User: The target is a bacterial plastocyanin: MQFHPLLVAGAVVLASLPAAAAEHVLAQKGKAFSVKKLQVKVGDTVKFVNEDPFAHNVFSLSDAKSFDLGSFGQGGSKTVTLDKPGTVEVECAVHPDMRMVIEVGK
The starting nanobody is: EVQLLESGGGEVQPGGSLRLSCAASGFLLSESTNSWYRQAPGKQREWVSTIFADGNTYYAESVKGRFTISRDNAKNTLYLQMSSLRAEDTAVYYCATTVPFPEPDGIIVERYWGQGTLVTVKP

Predicted starting complex, target first:
């Protein structure tokens, strides 16, 4: 009667948190980001999904992370990886009032 | 060394037209996001138009139908064709470019600005 506790059960626990490359999904809808401020950790990704019937862009000039992901139409998405701690201000290049902040913690 | 050199500003009568140019060196406009901004005296700088690397163009509502952004990749030059000009279009116009640079651990993006060219639409 040698059954291993392998029960894997333990495995269940780990699957839930760590590696899941903590992906944060945000929408762009109504010419706004779905949140104004997002807390993430180094190594996390953020996926921006365009839910408007017109194009959006996401870009940042912040020292912690700079990027310009181009334009994308309805239903499209773009992803960025946050690999340094700091404040990342995100904007849309074609809708000047669209802004949000990602705070990247260690 | 990235450089942006604007030209084509000047005085014009209401209803007139001007074509602004922005010659770029040190990078390819076709691989970057290219924009025009303007700043009227006493006002905050405002976005006017953008052309992305894929060629798609976008305009502020205040200029739609009157202004056209375009890019000549062979000359590495950005343009703003302005028509039906009005007094409220009087401003210093800046080209701005968001340029990707490859780095060992990824790509960084930097924005560069021209020095501006003045457009005056006479009252």
């Amino acid at each position: 009667m040698q059954f291993h506790p392998l029960l894997v059960a333990g495995a269940v626990v780990l699957a839930s948190l760590p590696a899941a490359a903590a992906e944060h999904v945000l929408a762009q809808k109504g010419k706004a980001f779905s949140v104004k401020k997002l807390q993430v950790k180094v190594g996390d990704t953020v996926k921006f999904v365009n839910e408007d019937p017109f194009a959006h862009n996401v870009f940042s000039l912040s020292d912690a992370k700079s990027f310009d992901l181009g334009s994308f139409g309805q239903g499209g998405s773009k992803t960025v990886t946050l690999d340094k701690p700091g404040t990342v201000e995100v904007e849309c290049a074609v809708h000047p009032d669209m802004r949000m902040v990602i705070e990247v913690g260690k | 060394e990235v450089q942006l050199l604007e030209s084509g500003g000047g005085e014009v009568q209401p209803g007139g037209s001007l074509r602004l140019s922005c010659a770029a060196s040190g990078f390819l406009l076709s691989e970057s996001t290219n924009s025009w901004y303007r700043q009227a005296p006493g006002k905050q700088r405002e976005w006017v138009s953008t052309i992305f690397a894929d060629g798609n163009t976008y305009y502020a509502e205040s200029v739609k139908g009157r202004f056209t952004i375009s890019r000549d990749n062979a000359k590495n030059t950005l343009y703003l064709q302005m028509s039906s000009l009005r007094a409220e279009d009087t401003a210093v116009y800046y080209c701005a470019t968001t340029v990707p640079f490859p780095e060992p651990d990824g790509i960084i993006v930097e924005r560069y600005w021209g020095q501006g060219t003045l457009v005056t639409v006479k009252p």
Where do they meet?

Reply: The structures and binding effects here all come from computation, not experiment. Numbering runs sequentially along each chain, without an antibody scheme.

The site lies in the target's loops. Binder F52 in CDR2 rests against target N57, G70, S71, A93 and V94. Binder W47, T50 and Y58 also meet target V94, with W47 reaching target P96. In CDR1, T33 hydrogen-bonds to target D68. In CDR3, T98 touches that same aspartate, V109 lies along target S66, F67 and D68, and R111 covers target F59 and L61.

User: With the start as the current lead, what does the binder edit R111->D do?

Reply: It is predicted to be very damaging. Arginine lies against target F59 and L61, whereas the mutant cannot be placed reliably. A short, negatively charged aspartate is probably a poor partner for those hydrophobic side chains.

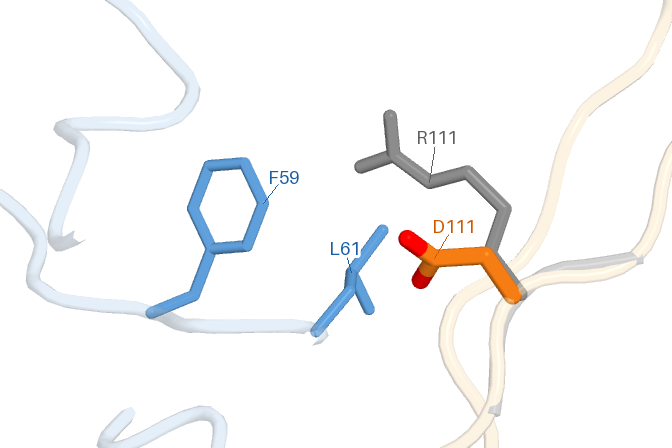
R111->D is overlaid on the earlier pose, with the old side chain gray, the new one orange, and target F59 and L61 blue. These views use one predicted model apiece and draw its polar contacts as dashes; the text goes by what most predictions agree on, which may be fewer bonds.

User: What about D54->N in CDR2?

Reply: This mutant is predicted to bind worse. Both side chains only graze target S71, though elsewhere binder V109 loses contact with target D68. Asparagine keeps the shape and removes the charge, so the charge may matter, but the local contacts do not show how.

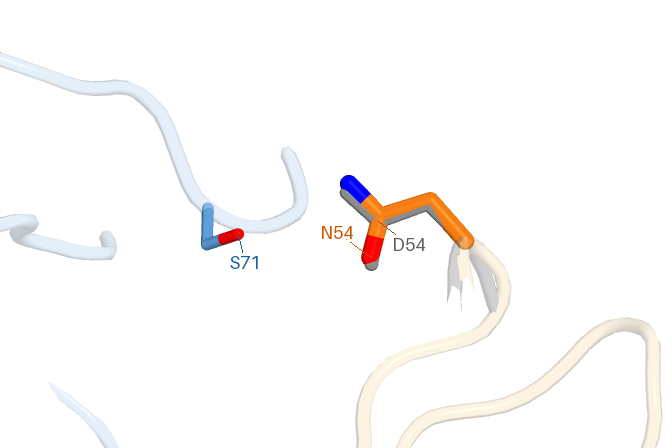
D54->N is shown beside target S71.

User: And Y58->E?

Reply: It is expected to hurt a great deal. This CDR2 tyrosine sits against target A55 and V94, and with glutamate no dependable binding arrangement emerges. A carboxylate may be costly to bury beside these nonpolar residues.

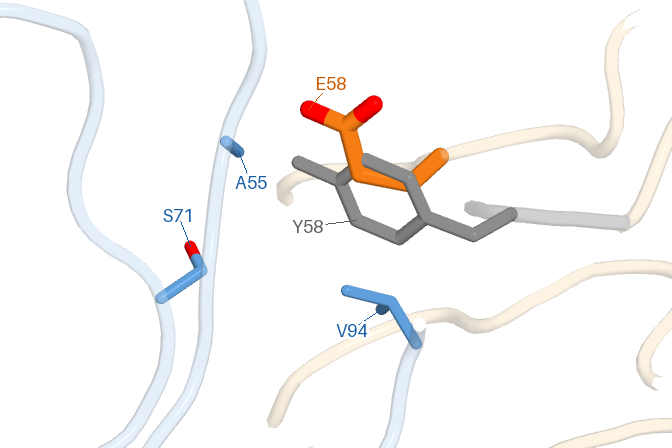
Y58->E appears with target A55, S71 and V94.

User: How does D54->I fare?

Reply: It is predicted to bind far worse. Aspartate hardly reaches target S71, yet isoleucine leaves the binder's placement uncertain. So faint a contact does not explain the loss; aspartate might instead support the shape of CDR2, as it often does in turns.

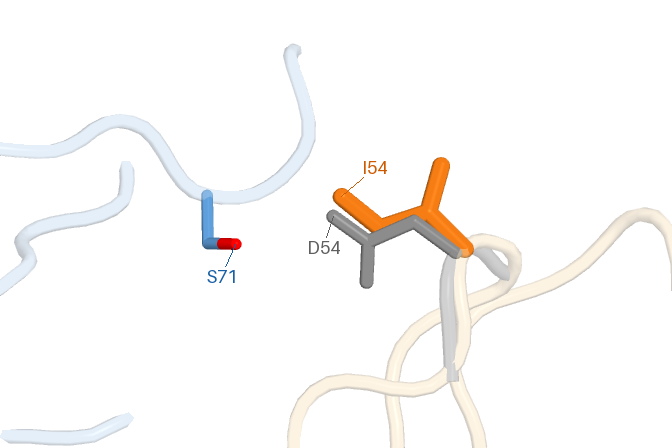
D54->I is laid onto the earlier pose near target S71.

User: What happens with N56->R?

Reply: The edit is predicted to be highly damaging. This CDR2 asparagine just brushes target S71, and the arginine mutant has no trustworthy modelled complex. Its length or positive charge may be hard to accommodate here.

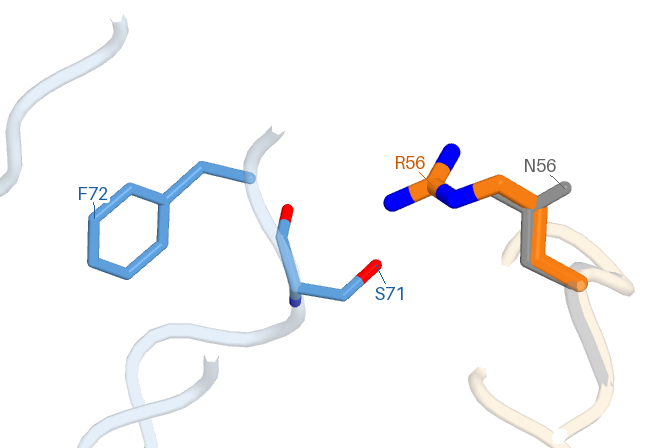
N56->R is superimposed on the earlier pose with target S71 and F72.

User: What does R111->L do?

Reply: It is expected to hurt badly. Leucine keeps arginine's contact with target L61 but loses target F59. Binder F52 also parts from target A93, and binder V109 from target D68, although binder T98 gains a hydrogen bond to D68. Hydrophobicity alone seems insufficient: arginine may matter for its reach, or because its positive charge suits an aromatic ring.

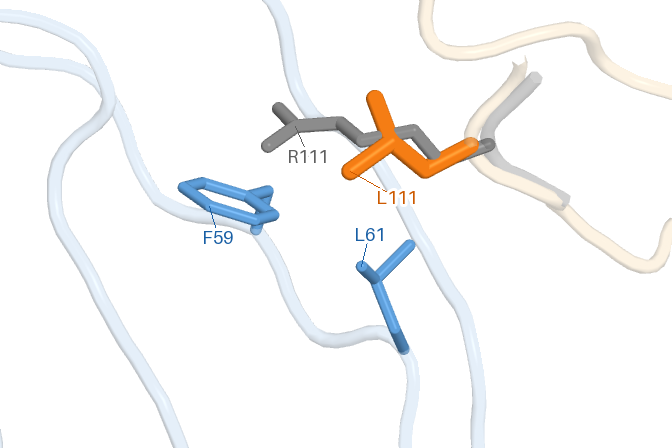
R111->L is shown with target F59 and L61.

User: How about F52->N?

Reply: This mutant is predicted to bind much worse. The ring's broad contact with target N57, G70, S71, A93 and V94 gives way to a hydrogen bond to the S71 backbone. The binder shifts, bringing its Y58 against target F72. Binder T33 loses its hydrogen bond to target D68, while binder W47 and T50 leave target P96 and V94, respectively. The ring appears to anchor the pose in a way the polar contact cannot.

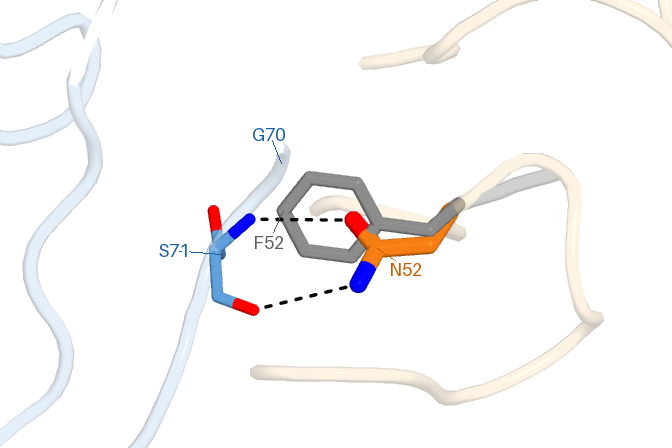
F52->N appears with target G70 and S71, with the old binder laid onto the new pose.

User: And V109->I?

Reply: It is predicted to be damaging. Isoleucine still meets target S66 and F67 and adds target L61, but loses valine's backbone hydrogen bond to S66 and its contact with target D68. Binder T98 trades packing against D68 for a hydrogen bond. The extra carbon may nudge the CDR3 backbone out of position.

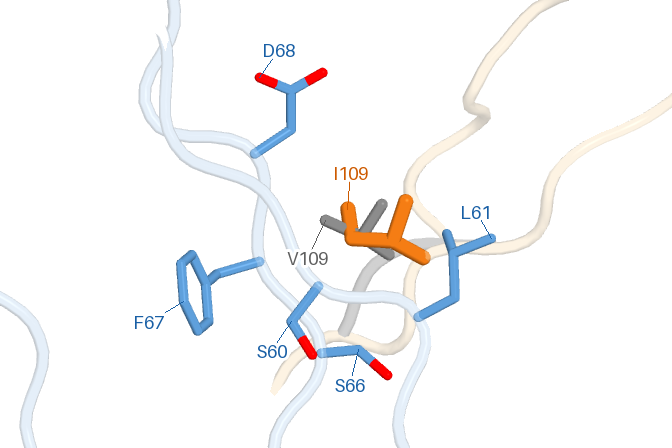
V109->I is drawn among target S60, L61, S66, F67 and D68.

User: What about Y58->A?

Reply: It is predicted to be advantageous, and this mutant becomes the current lead. Alanine gives up tyrosine's contact with target A55 but keeps target V94, and binder N56 gains a hydrogen bond to target S71. Removing the ring may let CDR2 settle more comfortably, without the charge that glutamate brings.

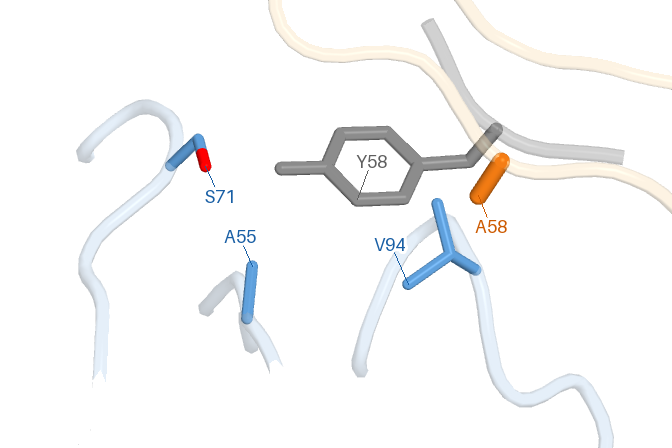
Y58->A appears with target A55, S71 and V94.

User: On that background, what does F52->L do?

Reply: It is expected to hurt severely. Leucine retains target N57, S71 and V94 but loses G70 and A93. Binder T50 now touches target A93 and hydrogen-bonds to its backbone, while binder N56 loses its bond to target S71. A branched side chain apparently cannot cover this surface as the flat ring does.

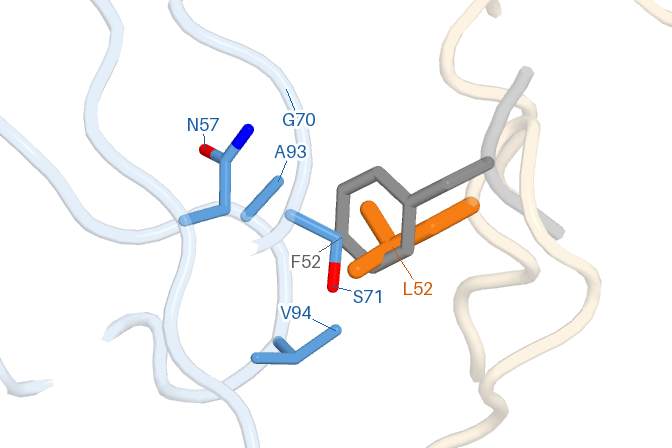
F52->L is shown with target N57, G70, S71, A93 and V94.

User: And F52->Y?

Reply: This mutant is predicted to bind far worse than the current lead. Phenylalanine fits among target N57, G70, S71, A93 and V94, but tyrosine yields no convincing placement. Its added hydroxyl may lack room or a hydrogen-bonding partner.

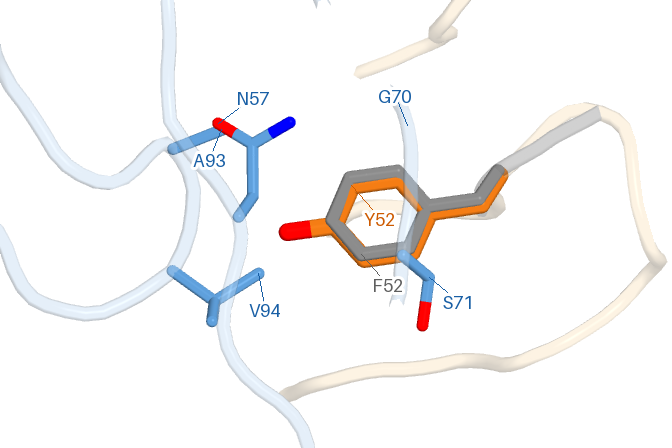
F52->Y is overlaid on the earlier pose among target N57, G70, S71, A93 and V94.

User: How does T50->K fare?

Reply: It is predicted to be very damaging. This CDR2 threonine rests against target V94, and with lysine the binding geometry is uncertain. A long, charged side chain probably fits poorly where several binder residues gather around that valine.

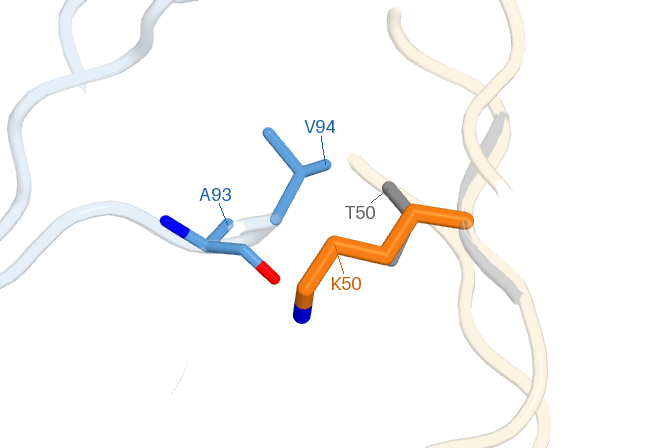
T50->K is laid onto the earlier pose beside target A93 and V94.

User: What does D54->N do with binder A58 in place?

Reply: Here it is expected to hurt greatly. Aspartate still only skims target S71, but this time the asparagine mutant cannot be positioned with confidence. The penalty is larger than in the starting design, suggesting that an edit's cost depends on the surrounding sequence.

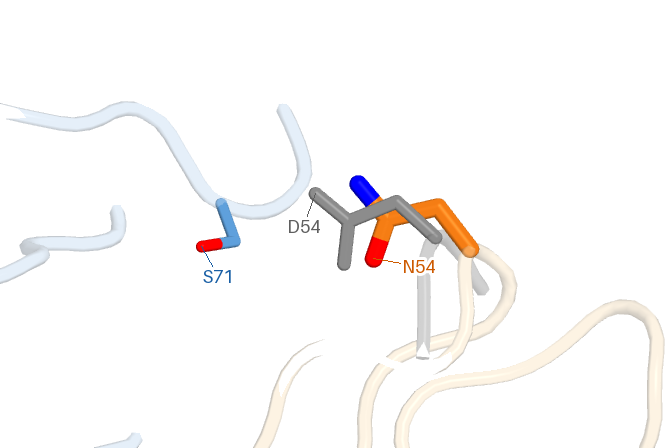
D54->N is drawn next to target S71.

User: What about N56->V?

Reply: This mutant is predicted to bind better and becomes the current lead, keeping A58. Asparagine's hydrogen bond to target S71 is replaced by valine packing against the same residue. A hydrogen bond can be worth little when water competes for it, so a compact nonpolar contact may serve better, without arginine's length or charge.

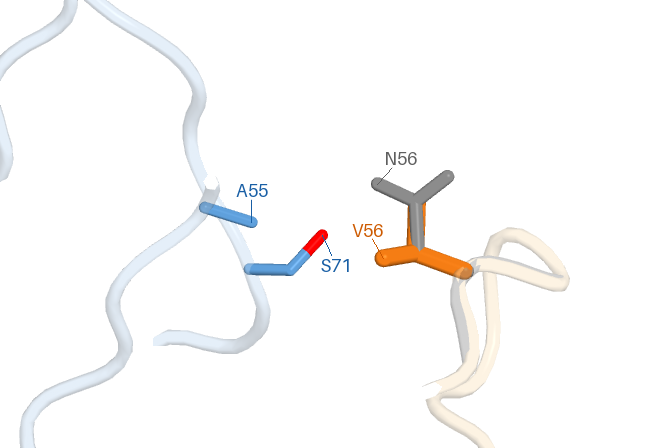
N56->V is shown with target A55 and S71.

User: And T98->L?

Reply: It is expected to help, and it joins V56 and A58 in the current lead. Threonine, which by this stage hydrogen-bonds to target D68, gives way to a leucine lying against target F59 and L61. It probably adds useful hydrophobic burial alongside binder R111, while binder T33 still supplies a polar partner for target D68.

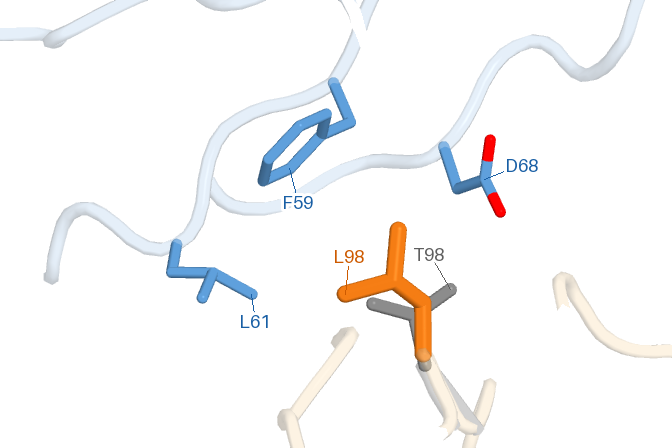
T98->L appears with target F59, L61 and D68.

User: What happens with D54->S?

Reply: The edit is predicted to be strongly damaging. Serine, like aspartate, makes only glancing contact with target S71, but the binder's pose shifts. That contact leaves the result unexplained. Asparagine, isoleucine and serine all lack the carboxylate, which may matter for loop shape or longer-range electrostatics.

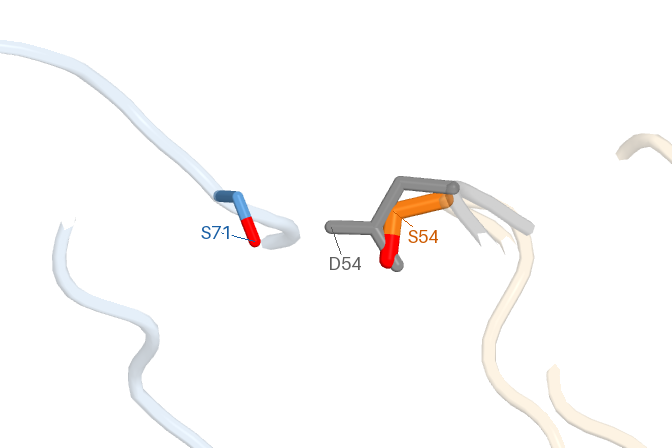
D54->S is shown near target S71, with the old binder laid onto the new pose.

User: Which design ranks highest overall?

Reply: The mutant combining Y58->A, N56->V and T98->L is predicted to bind far better than the start, and its interface is modelled with confidence.

Its sequence is: EVQLLESGGGEVQPGGSLRLSCAASGFLLSESTNSWYRQAPGKQREWVSTIFADGVTAYAESVKGRFTISRDNAKNTLYLQMSSLRAEDTAVYYCATLVPFPEPDGIIVERYWGQGTLVTVKP

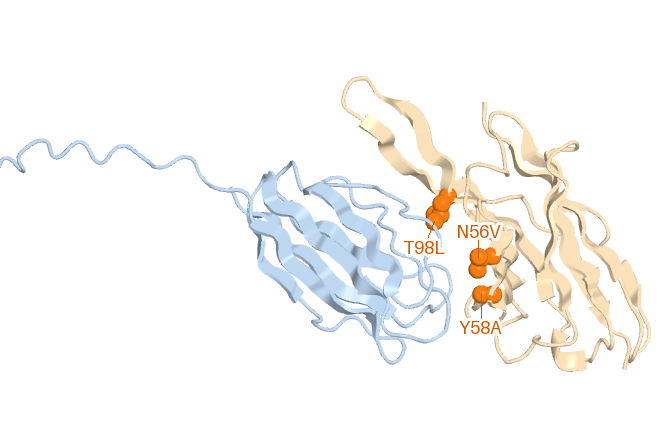
The whole final complex shows the target in pale blue and the binder in pale orange, with binder V56, A58 and L98 as orange spheres.

User: What does this target want from a binder?

Reply: The predictions favor phenylalanine at binder position 52, spanning target N57, G70, S71, A93 and V94. Around it they prefer compact, uncharged side chains: binder T50 and A58 against target V94, and binder V56 against target S71. Long, charged replacements at these positions are expected to hurt, as are asparagine, leucine and even tyrosine at 52.

At target F59 and L61, they favor leucine at binder position 98 together with arginine at 111. Valine is preferred to isoleucine at binder position 109, where it keeps the backbone hydrogen bond to target S66. Binder T33 and W47 also contribute contacts, to target D68 and to target V94 and P96 respectively, though no edit tests them.

The predictions also favor keeping binder D54 despite its minimal contact. Against this target, a lightly touching residue is not necessarily free to change, and a well-fitting nonpolar contact can be predicted to outperform a hydrogen bond.